Interviewer: The target is a VOC domain-containing protein from Pseudomonadota: MKRLHIHMSVEDLSRSIGFYSALFASQPTMVKSDYAKWMLEDPRVNFAISTRGREPGLDHLGIQVETGDELQEVYARLRQAGGDIIEQGQTTCCYARSEKSWIDDPAGIAWETFRTTGESTDYGDGSGENGARVAHEKPAEKPSACCAPQAAPKQSSACC

The starting minibinder is: QIGEDDFTIYINAYMDEKKGEIVGFFFAKPKDEPKKSAFVMQIKIPLKSLDQDPYEVAERALEENRDEIYAKAIRVLEALQ

In silico complex, binder last:
Amino acid sequence: MKRLHIHMSVEDLSRSIGFYSALFASQPTMVKSDYAKWMLEDPRVNFAISTRGREPGLDHLGIQVETGDELQEVYARLRQAGGDIIEQGQTTCCYARSEKSWIDDPAGIAWETFRTTGESTDYGDGSGENGARVAHEKPAEKPSACCAPQAAPKQSSACC
Amino acid sequence: QIGEDDFTIYINAYMDEKKGEIVGFFFAKPKDEPKKSAFVMQIKIPLKSLDQDPYEVAERALEENRDEIYAKAIRVLEALQ
């Protein structure tokens, strides 16, 4: 089952946590000094906020999947739509490890398609460089993570 | 009609080094609706050192402000029906 992902850049984390917790009638699933996340079932959304140096507003959107097969299904649909997918393989960002790819939509909004594979105690820089150096063979292989395609115009660390 | 035994208070907390504070967030989760969590309030506590545990600080703030937090939790839950 897939979940919509939304990442907002915010100026004031504590005020934003209060607002979104009230809006969703849910406490965050994770709170860090620069990041908070709601893993909601209704609406079925992975909603994240961060203060990572970007101007306030929408940072990116995404599709979170649960399996490698779901990941490949979404990749196939995106290729059929004519998009240029940037696969990163395993990356660490947002206190999580994931296998992911990026594509820009026609409005210029970045879309992340990802499968979360583990947790991290570190936010991660979203760079592909901390991915495993495992050579990929078949679809089960992950490419090395490389630089995160941060939305990132102005920020010092890549992040999803 | 809602009493203190009808819900549980849950905590999130973090340390804000730049502002020199620990922020505690308090939520009320009805025992008969465990997927529902109502935001009650936040409390900002001056940071004393970087080795403080934000959750321990927030737990202490809950104890010190218990009457206020529980009263607000009841009001919030009653308003949400």

Designer: Every structure and binding effect here is a computed prediction, not a laboratory measurement.

Interviewer: The first mutant is Q42S. Binder Q42, on the third strand, rests against target S14. Is that a predicted gain, a loss, or neutral for binding?

Designer: Neutral. Serine makes no lasting contact, the binder shifts, and its Y14 stops packing against target S14. The glutamine apparently contributes little. The starting design remains the template, meaning the best design so far, on which each mutant is built.

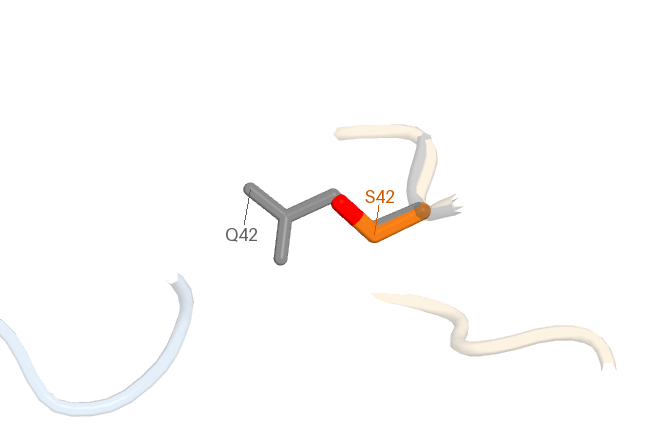
Q42S, with the old binder overlaid on the new pose and no target residue near enough to draw; close-ups show old side chains gray, new ones orange and target residues blue. These views use one predicted model apiece and draw its polar contacts as dashes; a bond that most other predictions lack is treated as absent in the text.

Interviewer: Binder Y14, on the first strand, touches target L13, S14, I17, V31 and S33, and hydrogen-bonds to the S14 backbone. Is Y14S predicted to help or harm binding?

Designer: It harms it badly. No reliable bound arrangement emerges, probably because serine cannot span the patch that the ring covers.

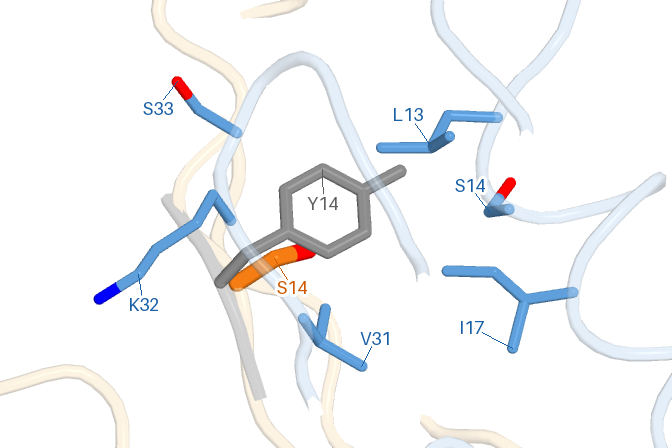
Y14S overlaid on the template's pose, with target L13, S14, I17, V31, K32 and S33.

Interviewer: Binder K36, in a loop, only grazes target A25. Is K36G tolerated without loss of predicted affinity?

Designer: Yes, with affinity about unchanged. Glycine still grazes A25, while binder S37 trades packing against target S26 for a hydrogen bond to the target Q27 backbone. The lysine seems dispensable, but the template stays as it is.

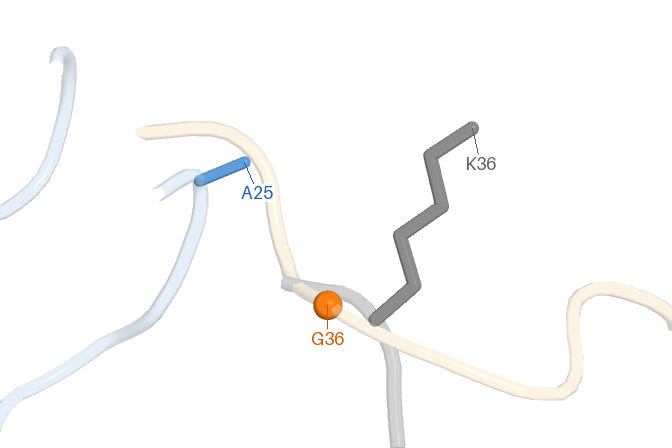
K36G beside target A25.

Interviewer: Y14G removes the binder's ring from the patch around target I17 and V31. In which direction does it push modelled binding?

Designer: Steeply downward. The binder cannot be placed with confidence. Glycine offers no side chain to pack, and its flexibility may also loosen the strand.

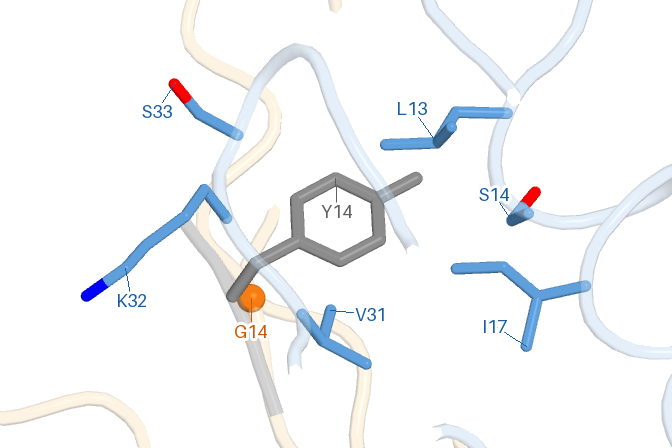
Y14G overlaid on the template's pose, with target L13, S14, I17, V31, K32 and S33.

Interviewer: Binder F39, on the third strand, lies against G18, S21 and A22 of a target helix. How would you label F39A: gain, loss or neutral?

Designer: A loss in predicted binding, with no dependable pose. Those small helix residues probably leave room for a broad ring, and alanine is too short to fill it.

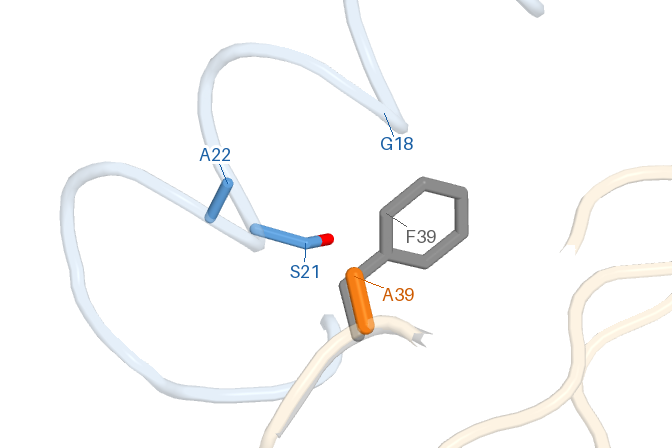
F39A overlaid on the template's pose, with target G18, S21 and A22.

Interviewer: Binder I11, on the first strand, just brushes target Q27. Tell me plainly whether I11A helps or harms computed binding.

Designer: It harms it, and the binder's placement becomes uncertain. So faint a contact doesn't explain that. Isoleucine favors strands and may support the binder's own fold.

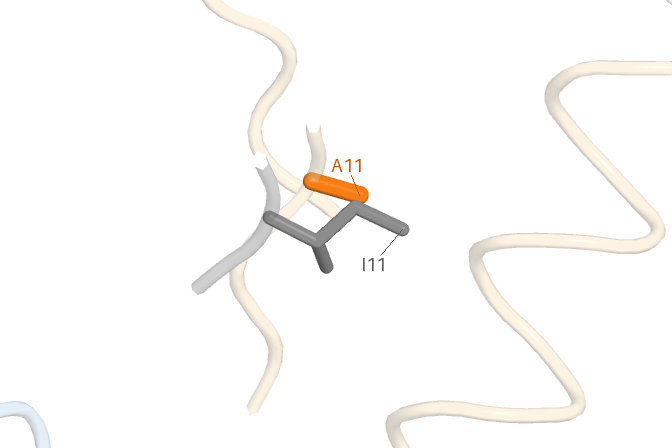
I11A, with no target residue near enough to draw.

Interviewer: Y14T puts threonine in place of the binder tyrosine that reaches from target L13 to S33. Is that tolerated?

Designer: No, predicted affinity is lost, though less severely than with serine or glycine. Again there is no trustworthy pose. Branched threonine may suit the strand better than those two while still lacking the ring's reach.

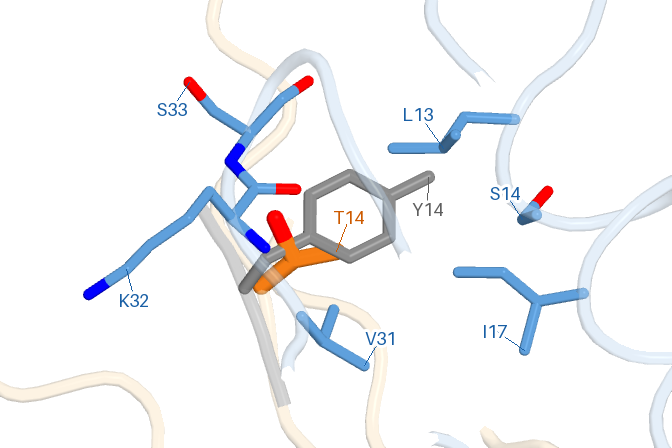
Y14T overlaid on the template's pose, with target L13, S14, I17, V31, K32 and S33.

Interviewer: Binder F27, on the second strand, sits against target S21, Q27 and P28. Which way does F27P move expected binding?

Designer: Far downward, leaving no convincing complex. Proline removes the aromatic surface and a backbone hydrogen-bond donor, so it could damage both the interface and the binder's sheet.

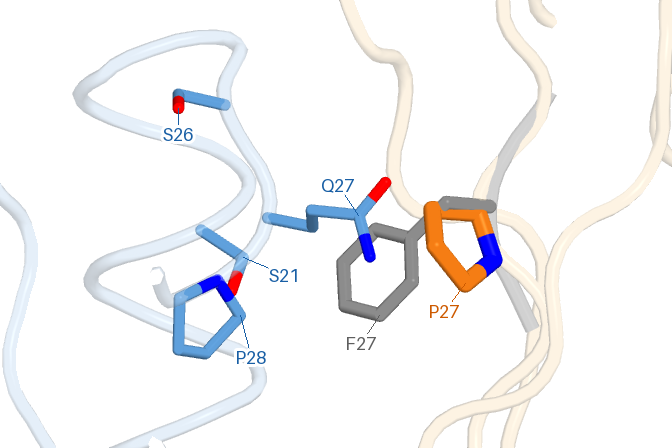
F27P overlaid on the template's pose, with target S21, S26, Q27 and P28.

Interviewer: F27E replaces that same ring beside target S21, Q27 and P28 with glutamate. Gain, loss or neutral?

Designer: A large predicted loss, also without a settled pose. Glutamate keeps the backbone donor, so the missing ring is the likelier common cause. Burying a charge could add to the cost.

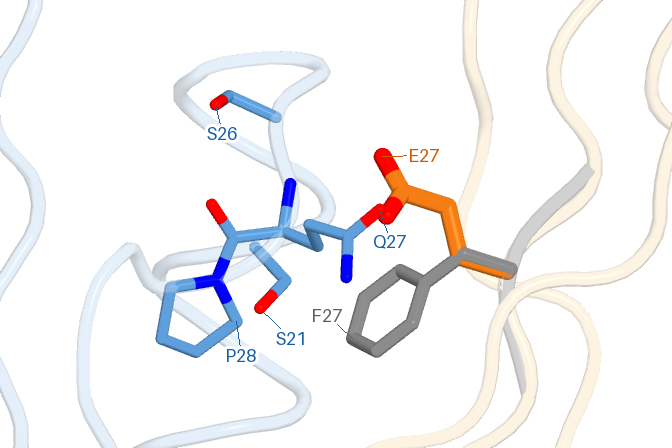
F27E overlaid on the template's pose, with target S21, S26, Q27 and P28.

Interviewer: Binder A38, on the third strand, has no consistent contact with the target. Does A38Y help or harm?

Designer: It helps predicted binding greatly. The tyrosine reaches target A25 and the binder repositions. The ring probably adds nonpolar contact that alanine is too short to make, though that alone may not explain so large a gain. This mutant becomes the template.

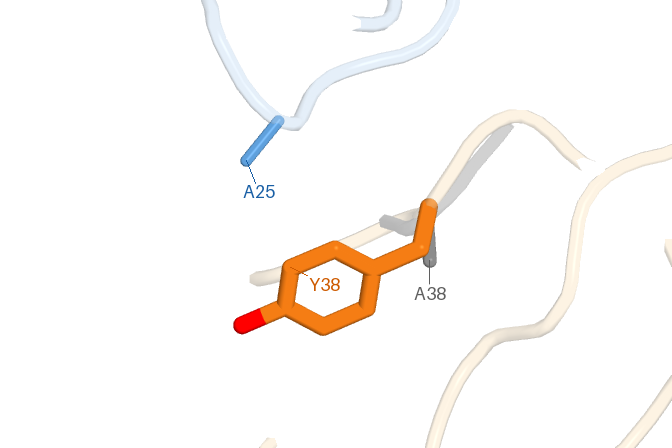
A38Y beside target A25.

Interviewer: On that template, F39R replaces the binder ring lying over target G18, S21 and A22. Does predicted affinity survive?

Designer: No, it falls sharply, and no clear binding mode remains. Arginine is large, but also flexible and charged. Taken with F39A, this suggests that the helix needs a side chain that is both broad and nonpolar.

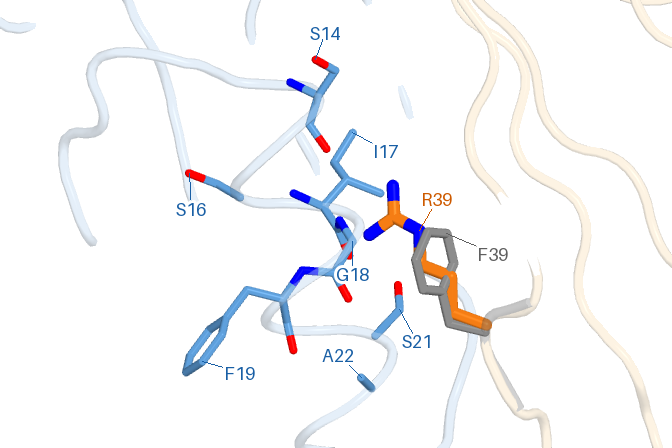
F39R overlaid on the template's pose, with target residues including G18, S21 and A22.

Interviewer: Binder S37, in a loop, forms backbone-to-backbone hydrogen bonds with target A25 and S26. In this template it also nestles against target S26 and Q27 and hydrogen-bonds to Q27. Where does S37I push modelled binding?

Designer: Strongly downward. The backbone bonds and S26 packing persist, but the Q27 contacts vanish. The pose changes, separating binder N12 from target V31 and binder Y14 from target S14. Isoleucine lacks a hydroxyl and is probably too bulky for this close approach.

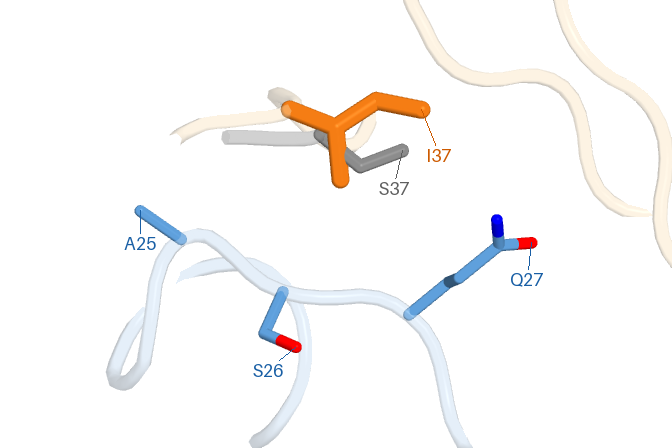
S37I beside target A25, S26 and Q27.

Interviewer: N65, in the binder's helix, makes no regular target contact. What label does N65H get?

Designer: Neutral for predicted binding. Histidine makes no regular contact either, which would fit a position outside the interface. Binder Y10 picks up target V134 without evident benefit, and the replacement is not carried forward.

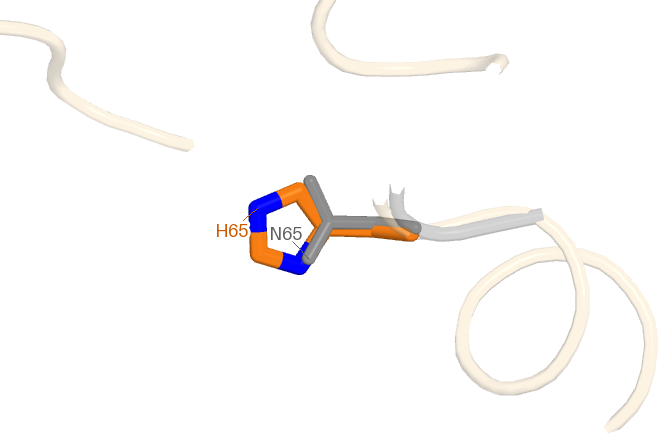
N65H, with the old binder overlaid on the new pose and no target residue near enough to draw.

Interviewer: Back at binder I11, with its glancing touch on target Q27, does I11T help or harm?

Designer: It harms predicted binding. Threonine has no stable target contact, and binder N12 loses its hydrogen bond to target Q27. Threonine also favors strands, so the shortcoming it shares with alanine may be too little hydrophobic bulk to support the binder's structure.

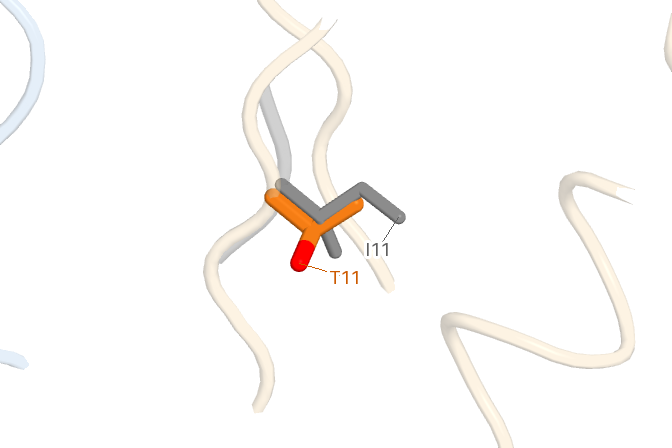
I11T, with no target residue near enough to draw.

Interviewer: S37N changes the binder serine that meets target A25, S26 and Q27. Is asparagine tolerated there?

Designer: No, computed affinity drops. The binder moves, and this residue keeps only its backbone bonds to A25 and S26. With both asparagine and isoleucine faring worse, serine's small size and hydroxyl look well matched to this loop.

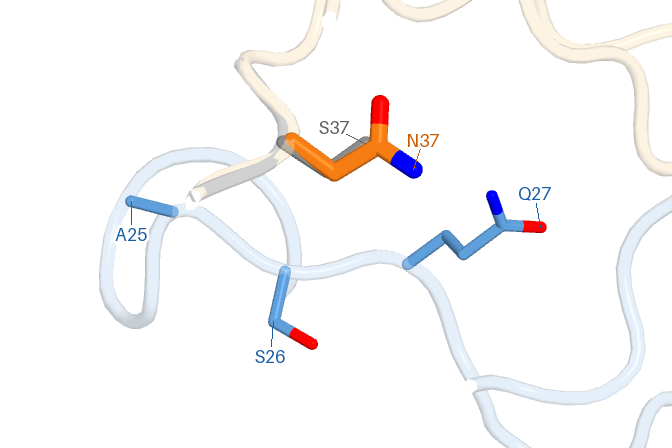
S37N beside target A25, S26 and Q27, with the old binder overlaid on the new pose.

Interviewer: Binder Q42 still leans on target S14. In which direction does Q42Y take predicted binding?

Designer: Upward. Tyrosine covers both S14 and R15 of the target helix. As the pose adjusts, binder Y14 gains target K32, while binder Y14 and V23 stop packing against target S14. Since serine makes little difference here, the ring probably adds surface that neither it nor glutamine supplies. Q42Y joins A38Y in the template.

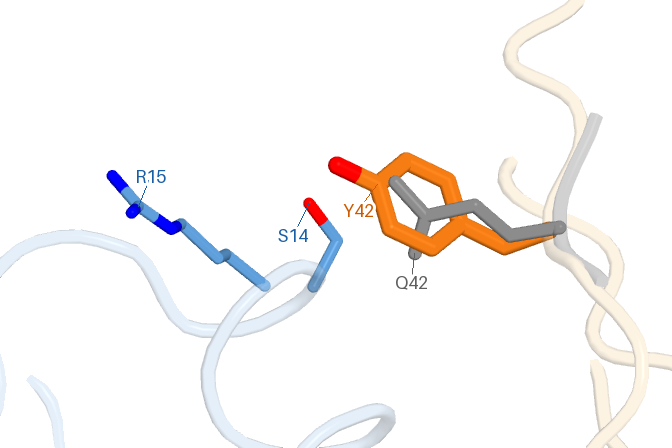
Q42Y beside target S14 and R15.

Interviewer: Binder N12, on the first strand, hydrogen-bonds to target Q27 and touches V31. Is N12M a gain, a loss or neutral?

Designer: A predicted gain. Methionine gives up the hydrogen bond but lies along target Q27, P28, M30 and V31. The binder shifts, bringing its D16 against target S33. A flexible, nonpolar chain seems to suit this largely hydrophobic stretch. The template now carries N12M too.

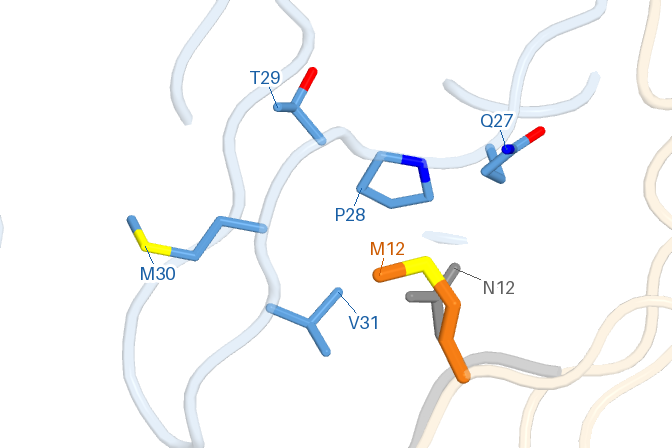
N12M beside target Q27, P28, T29, M30 and V31, with the old binder overlaid on the new pose.

Interviewer: M12S exchanges that binder methionine, along target Q27, P28, M30 and V31, for serine. Does it help or harm expected binding?

Designer: It harms it. Serine merely skims Q27, P28 and V31, the pose moves, and binder D16 loses target S33. That supports the idea that length and nonpolar packing matter here, so methionine stays.

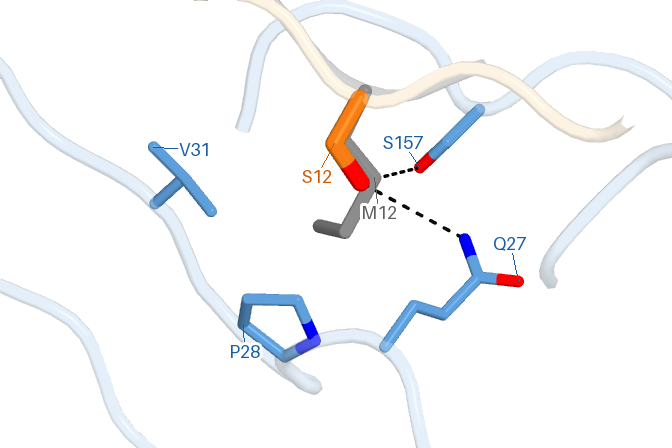
M12S with target Q27, P28, V31 and S157, and the old binder overlaid on the new pose.

Interviewer: Which design comes out best overall?

Designer: N12M+A38Y+Q42Y, which is predicted to bind far better than the start and has a confidently modelled interface. Its sequence is: QIGEDDFTIYIMAYMDEKKGEIVGFFFAKPKDEPKKSYFVMYIKIPLKSLDQDPYEVAERALEENRDEIYAKAIRVLEALQ

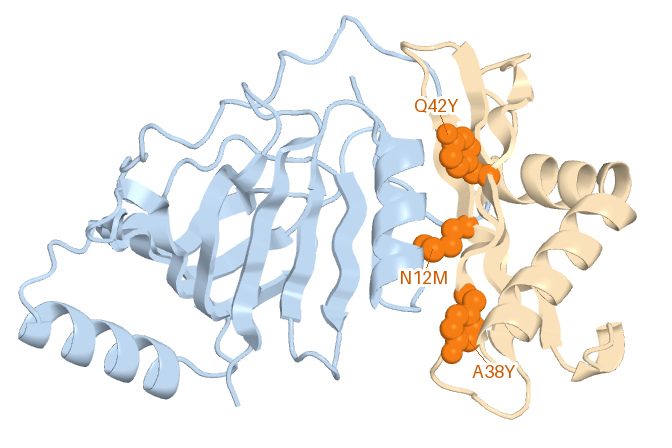
The whole final complex, with the target pale blue, the binder pale orange and the side chains that differ from the start as orange spheres.

Interviewer: What does this target want from a binder?

Designer: The predictions favor a sheet that lays large aromatic and nonpolar side chains across the target's helix and the loop and strand that follow it. Binder Y14 covers target L13 and V31 through S33, binder F27 meets target S21, Q27 and P28, and binder F39 lies over target G18, S21 and A22. Around those rings, they favor tyrosine at binder position 38 against target A25, tyrosine at 42 against target S14 and R15, and methionine at 12 against target Q27, P28, M30 and V31.

They also favor a small serine at binder position 37, where the two backbones pair, and isoleucine at 11, probably for internal support. The replacements to avoid are those that shrink the rings at 14, 27 or 39, put a charge at 27 or 39 or proline at 27, enlarge 37, or leave a small side chain at 11 or 12.